# Design review: a nanobody against an HNH homing endonuclease

The target was an HNH homing endonuclease from Onchocercidae.

Target sequence: MTKELQCLLDQYPVFEYNERQKLRCTLTGHEIPSRFDQLDHYVKTSKFVRAWRMHQIMKEYGEYFDDIGPHEFGCKFTRKVIAKDPDDLLRHINGKRFKKGLEKEGDENGNYSSYVAETNRVARRMTGSSTDMKI

Starting nanobody, numbered sequentially along the chain: QVQLQESGGGLVQAGGSLRLSCAASGTIFRGNLVGWYRQAPGKEREFVAAIRGRRNIKYADSVKGRFTISRDNAKNTVYLQMNSLKPEDTAVYYCAVRVVNLPLKVLEDYWGQGTQVTVSS

Folding the sequences together gives this model.
Amino acid sequence: MTKELQCLLDQYPVFEYNERQKLRCTLTGHEIPSRFDQLDHYVKTSKFVRAWRMHQIMKEYGEYFDDIGPHEFGCKFTRKVIAKDPDDLLRHINGKRFKKGLEKEGDENGNYSSYVAETNRVARRMTGSSTDMKI
Amino acid sequence: QVQLQESGGGLVQAGGSLRLSCAASGTIFRGNLVGWYRQAPGKEREFVAAIRGRRNIKYADSVKGRFTISRDNAKNTVYLQMNSLKPEDTAVYYCAVRVVNLPLKVLEDYWGQGTQVTVSS
């Protein structure tokens, strides 16, 4: 494994080796050869970028949504139906109704489990270049 | 431009207490994830505590029961009350807020400059 390949795998920790020593993306199911040029090309595809953005949003905000269909989430605070699309989700979570719901009603028991596991180390922007909060 | 300013750090004896504050301009904390992180010399930055809503509060296991995060929306300030301090809590403490940047279509984190906490034995 080259240093460049390992660096990229660390940046996108959503790949697993299979029994044939190929990389499988856990977000999309796509398999690629375990070489830097192949992985670098794949993580720049629109399919992966969309899946990666969705993954990062849902790690932080997923508990506030119900999965109500192959293309839609339901918001627990606003009861709105939101497309499973990163742009639609970002607009929704930045909206006044969502923020008001989160501020006012929040998780009443202070559940830590899903966010504590995600909070070590990655204080970076979700564009992959950051010192962001990982929660 | 979001600007965060930590304060309240200093030197304290083991077993002592400190209260850190993180002030911001505007209403940046309302409805957004706000957290405290710390970095000791030679170590990676680590999560300490986070608050998103009134009841959505999380702590690292190493500080649970000793530290309390809270928010004052009227003052646009987030606090970290640190009790029963140990030498291992010595670090630079940072506050951060995660916001949506719609033009760039990303979640974006803003960090303060940090405040030093030193716990002597």

All structures and binding changes described here were predicted by computation, and none was observed experimentally.

## 1. Ala96Val

This CDR3 swap left predicted affinity about level, and the starting design remained the incumbent. Neither nanobody could be placed reliably on the target, so there were no contacts by which to judge the larger, branched side chain.

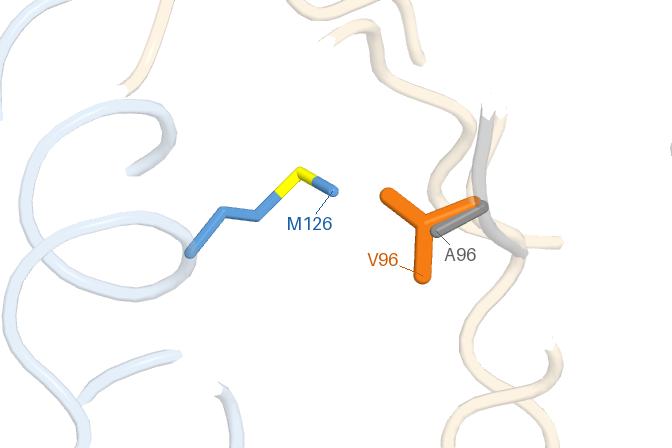
Ala96Val near target Met126, with the old binder laid onto the new pose, the old side chain in gray, the new in orange and the target in blue. Throughout, dashed lines are the polar contacts of just the one model drawn; the description keeps to bonds found in a majority of the models.

## 2. Leu107Ile

Leu107Ile in CDR3 was predicted to be harmless but no real help, and it was not kept. Moving the branch point of this hydrophobic side chain left the binding geometry as uncertain as before.

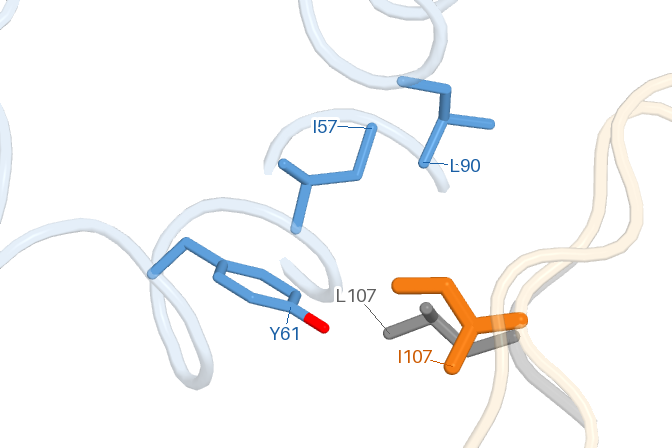
Leu107Ile with target Ile57, Tyr61 and Leu90, the old binder overlaid on the new pose.

## 3. Arg55Lys, Val100Ile and Leu107Ala

With Arg55Lys in CDR2 and Val100Ile and Leu107Ala in CDR3, computed binding went down, and the incumbent stayed. Neither design had a dependable pose to explain the loss, and no single swap could be blamed.

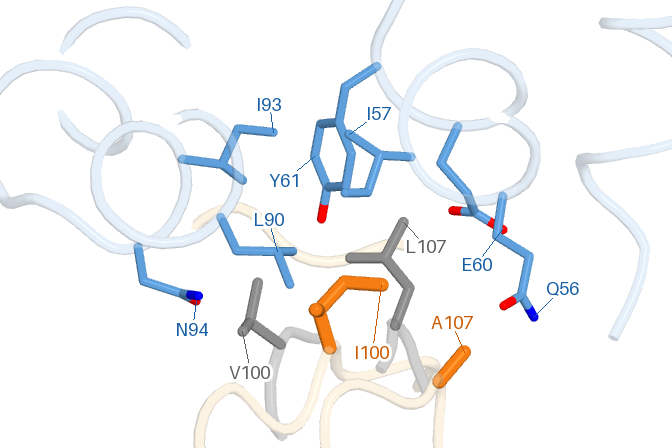
Leu107Ala and Val100Ile among target Ile57, Glu60, Tyr61, Leu90, Ile93 and Asn94.

## 4. Asn56Tyr, Arg98Ala and Leu102Met

Combining Asn56Tyr in CDR2 with Arg98Ala and Leu102Met in CDR3 was predicted to diminish binding, so all three were dropped. The variant gained an aromatic ring and lost a positive charge, but its placement remained unresolved, as did the cause of the decline.

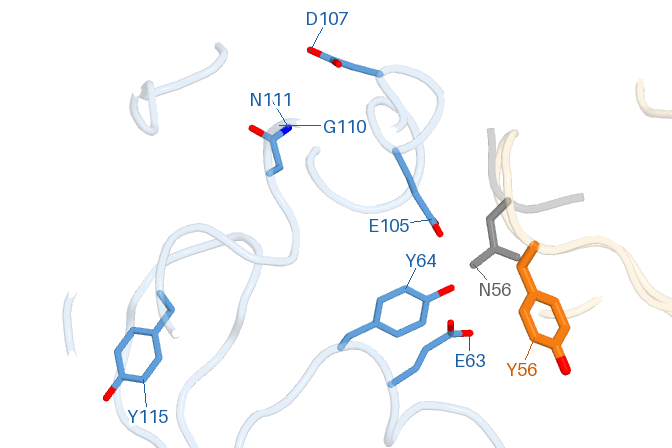
Asn56Tyr with target residues including Glu63, Tyr64, Glu105 and Tyr115.

## 5. Lys105Arg

Predicted affinity rose sharply with Lys105Arg in CDR3, and this variant became the incumbent. The nanobody now took a well-defined position. Its Arg105 formed a salt bridge with target Asp87, lay against target Arg53 and hydrogen-bonded to that residue through the backbone.

Lysine is also positive, so the gain probably came from arginine's flat guanidinium group. It can engage a carboxylate while resting against another arginine, despite the closeness of like charges.

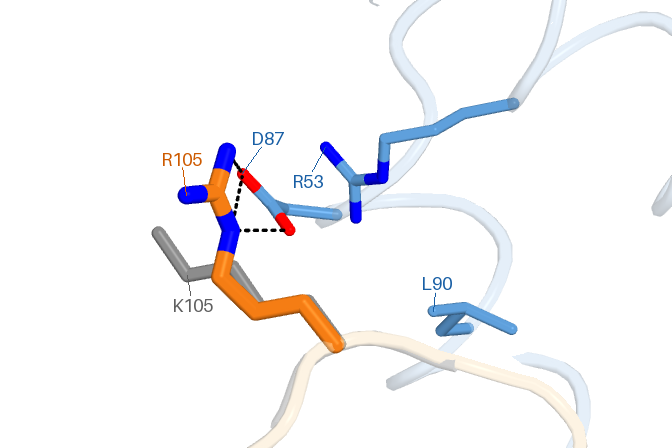
Lys105Arg with target Arg53, Asp87 and Leu90, the old binder overlaid on the new pose.

## 6. Leu107Ile

On the Arg105 background, Leu107Ile lowered predicted affinity and was set aside. Both side chains rested on target Tyr61 and Leu90, but the pose moved. Binder Asn56 lost its hydrogen bond to target Glu105, and binder Arg105 drew away from target Arg53, shedding both the packing and the like-charge approach. The cost may therefore have arisen away from the swap itself.

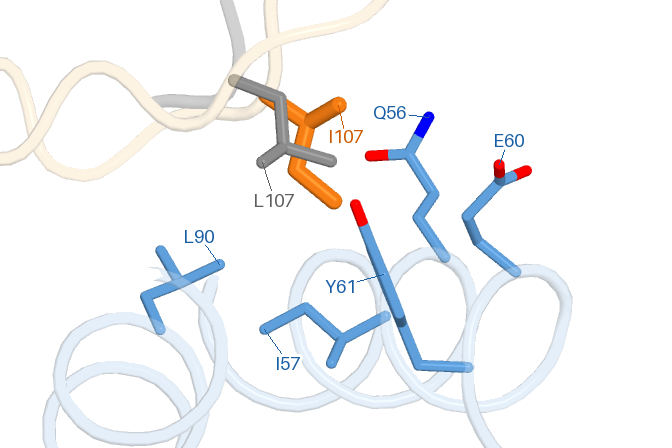
Leu107Ile beside target Gln56, Ile57, Glu60, Tyr61 and Leu90.

## 7. Val99Pro

Val99Pro in CDR3 was predicted to be very harmful, and the incumbent stood. Val99 had made no lasting contact with the target, yet with proline the complex could no longer be modelled reliably. Proline restricts the backbone and removes an amide hydrogen, which may have distorted the loop.

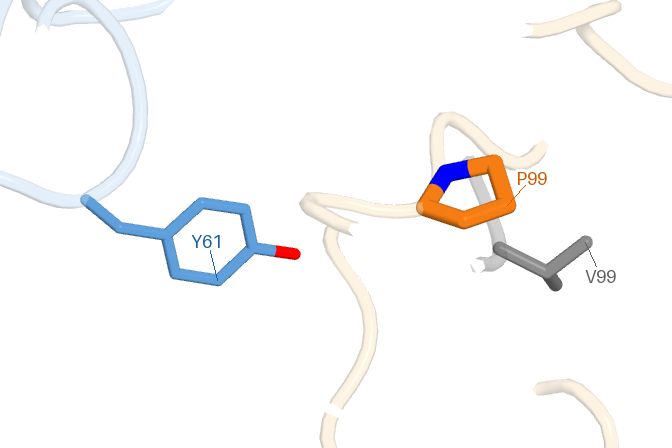
Val99Pro near target Tyr61, the variant overlaid on the earlier design's pose.

## 8. Gly53Ser

Computed binding was essentially unchanged by Gly53Ser in CDR2, which was not carried forward. Glycine had grazed target Leu102 and Glu103, while serine brushed target Leu102, Glu105 and Gly106. The binder shifted, losing hydrogen bonds from its Gly31 backbone to target Glu103 and from its Asn56 to target Glu105. Neither bond appeared essential.

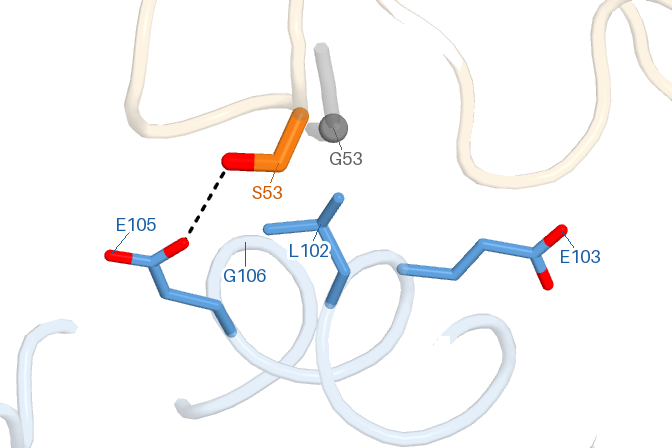
Gly53Ser beside target Leu102, Glu103, Glu105 and Gly106.

## 9. Leu33Ile, Gly53Leu and Arg55Thr

Leu33Ile in CDR1, together with Gly53Leu and Arg55Thr in CDR2, gave much lower predicted affinity, and the variant was discarded. In the incumbent, Leu33 had leaned on target Met133, Gly53 had skimmed target Leu102 and Glu103, and Arg55 had lain against target Gly106 and hydrogen-bonded to its backbone.

The variant had no trustworthy pose. Crowding at binder position 53 or loss of the arginine's reach could have contributed, but the swaps were not tested separately.

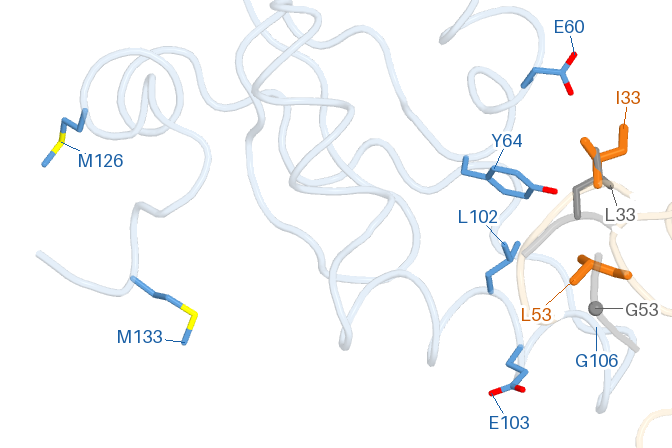
Leu33Ile and Gly53Leu with target residues including Tyr64, Leu102, Glu103, Gly106 and Met133.

## 10. Asn56Val

Asn56Val in CDR2 was predicted to boost binding and joined Arg105 in the new incumbent. Asparagine had hydrogen-bonded to target Tyr64 and Glu105, whereas valine made no consistent contact. The nanobody settled differently, however, and its Arg55 gained a salt bridge with target Glu63. Giving up the asparagine's bonds may have freed the loop to make a more favorable charge pairing.

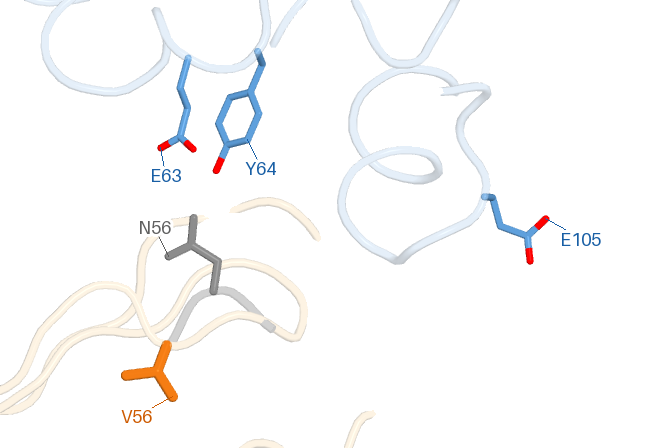
Asn56Val near target Glu63, Tyr64 and Glu105.

## 11. Leu107Ile

With Val56 and Arg105 in place, Leu107Ile sent computed binding steeply down and was not adopted. The side chain kept its contact with target Leu90 but traded target Tyr61 for target Ile57. Elsewhere, binder Arg55 gained a salt bridge with target Glu105, and binder Arg105 pressed against target Asp87. Losing the aromatic contact may have mattered, though these changes did not clearly account for so large a fall.

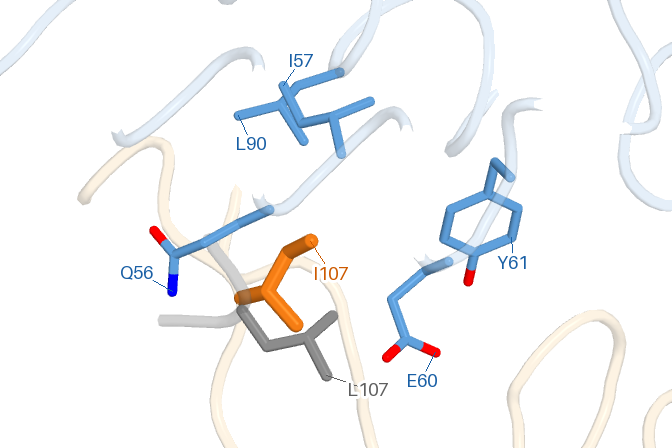
Leu107Ile among target Gln56, Ile57, Glu60, Tyr61 and Leu90.

## 12. Asp109Tyr

Predicted affinity fell heavily with Asp109Tyr in CDR3, leaving the incumbent in place. Aspartate had sat near the like charge of target Asp132, but it had also nestled against target Met133 and hydrogen-bonded to its backbone. Tyrosine bonded instead to the backbone of target Lys134 and Ile135.

In the altered pose, binder Arg105 gained packing with target Asp87, while binder Arg52 lost its packing with target Tyr61. The ring was perhaps too bulky to preserve the fit around target Met133, outweighing any relief from repulsion.

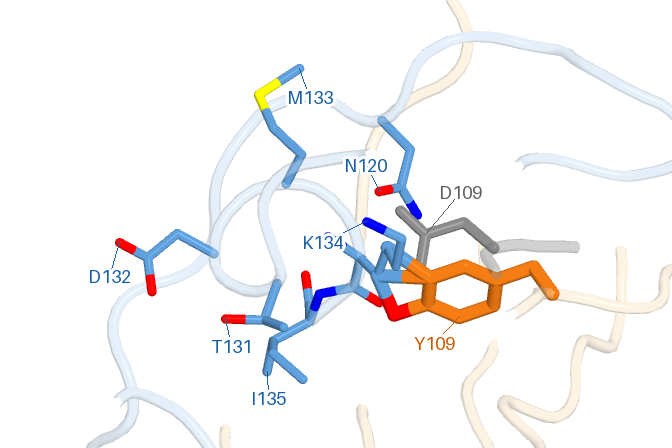
Asp109Tyr with target Asn120 and the stretch from Thr131 to Ile135.

## 13. Leu104Glu

Leu104Glu in CDR3 was predicted to diminish binding greatly and was rejected. Leucine had made only glancing contact with target Arg125. Although glutamate could in principle pair with that arginine, the variant had no dependable placement. The new charge may have unsettled the loop, but the contacts offered no clear explanation.

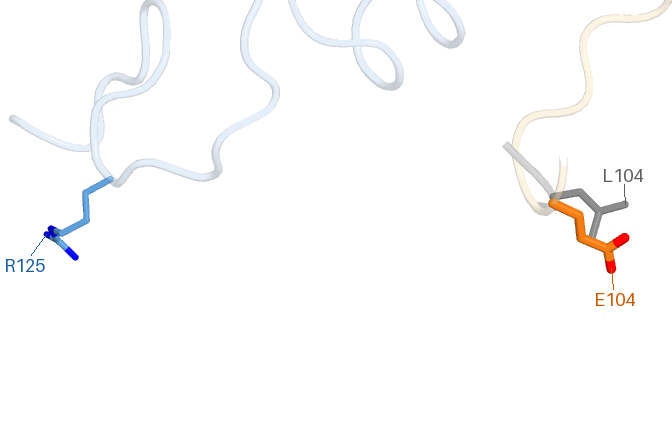
Leu104Glu near target Arg125.

## 14. Ile28Leu

Ile28Leu in CDR1 made little difference to predicted affinity, and the incumbent was retained. Neither side chain engaged the target steadily. Binder Arg55 gained a salt bridge with target Glu105, to no evident benefit.

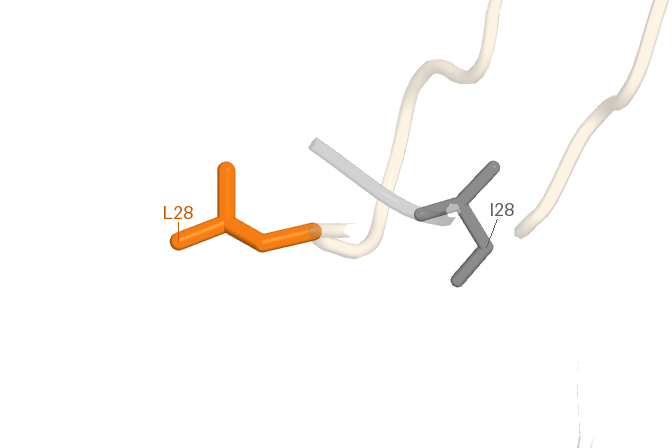
Ile28Leu, with no target residue close enough to be drawn.

## 15. Pro103Arg, Leu107Ile and Asp109Thr

The CDR3 swaps Pro103Arg, Leu107Ile and Asp109Thr were together predicted to be helpful, and the variant became the incumbent. Arg103, like the proline before it, had no persistent target contact. Ile107 kept target Tyr61 and Leu90 and also reached target Glu60, with which binder Arg52 lost its packing. Thr109 stayed against target Met133, giving up the backbone hydrogen bond but removing the negative charge beside target Asp132.

Relief of that repulsion or a change in loop shape may have helped, but no swap could be credited alone. Leu107Ile had been neutral or harmful by itself, suggesting that its effect depended on the surrounding residues.

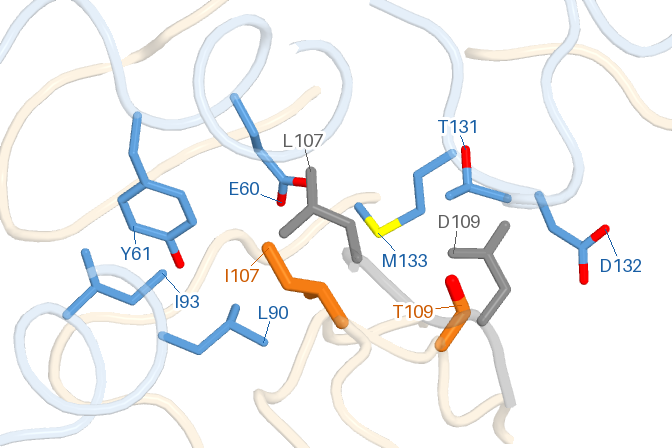
Leu107Ile and Asp109Thr with target residues including Glu60, Tyr61, Leu90, Asp132 and Met133.

## The resulting design and the target's preferences

The best design was variant 15, carrying Asn56Val, Pro103Arg, Lys105Arg, Leu107Ile and Asp109Thr. Its predicted affinity was far higher than the starting nanobody's, and its interface was modelled with confidence.

Final sequence: QVQLQESGGGLVQAGGSLRLSCAASGTIFRGNLVGWYRQAPGKEREFVAAIRGRRVIKYADSVKGRFTISRDNAKNTVYLQMNSLKPEDTAVYYCAVRVVNLRLRVIETYWGQGTQVTVSS

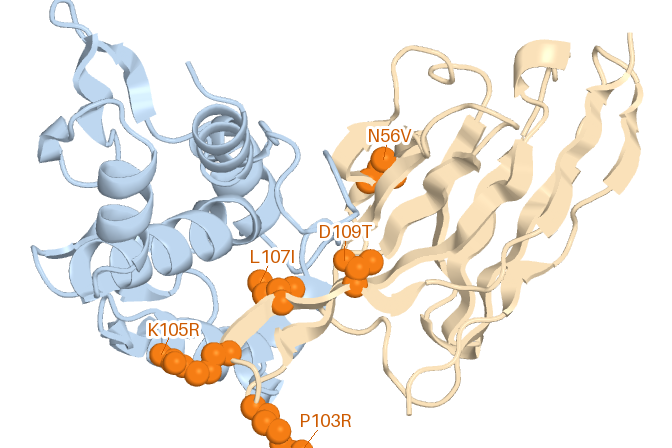
The whole final complex, with the target in pale blue, the binder in pale orange and side chains that differ from the start as orange spheres.

The predictions favored arginines facing the target's acidic residues. Binder Arg105, paired with target Asp87, had the strongest support from a single swap. Binder Arg52 and Arg98 also paired with target Glu60, Arg55 with target Glu63, and framework Arg71 with target Glu103, though none of these was tested alone. Binder Arg52 and Arg55 additionally hydrogen-bonded to target Tyr64.

The favored interface also had aliphatic side chains at binder positions 100, 102 and 107 gathered around target Leu90, with position 107 reaching target Tyr61. Binder Leu33, Tyr37, Ala96, Arg98 and Thr109 surrounded target Met133, while binder Leu33, Ile57 and Lys58 met target Ile135. A small, neutral residue appeared to suit position 109, and valine was preferred to asparagine at position 56.

The predictions argued against proline at binder position 99, glutamate at 104, tyrosine at 109 and isoleucine at 107 as a lone swap. Above all, they favored keeping Arg105 and treating CDR3 with care, even at positions that scarcely met the target.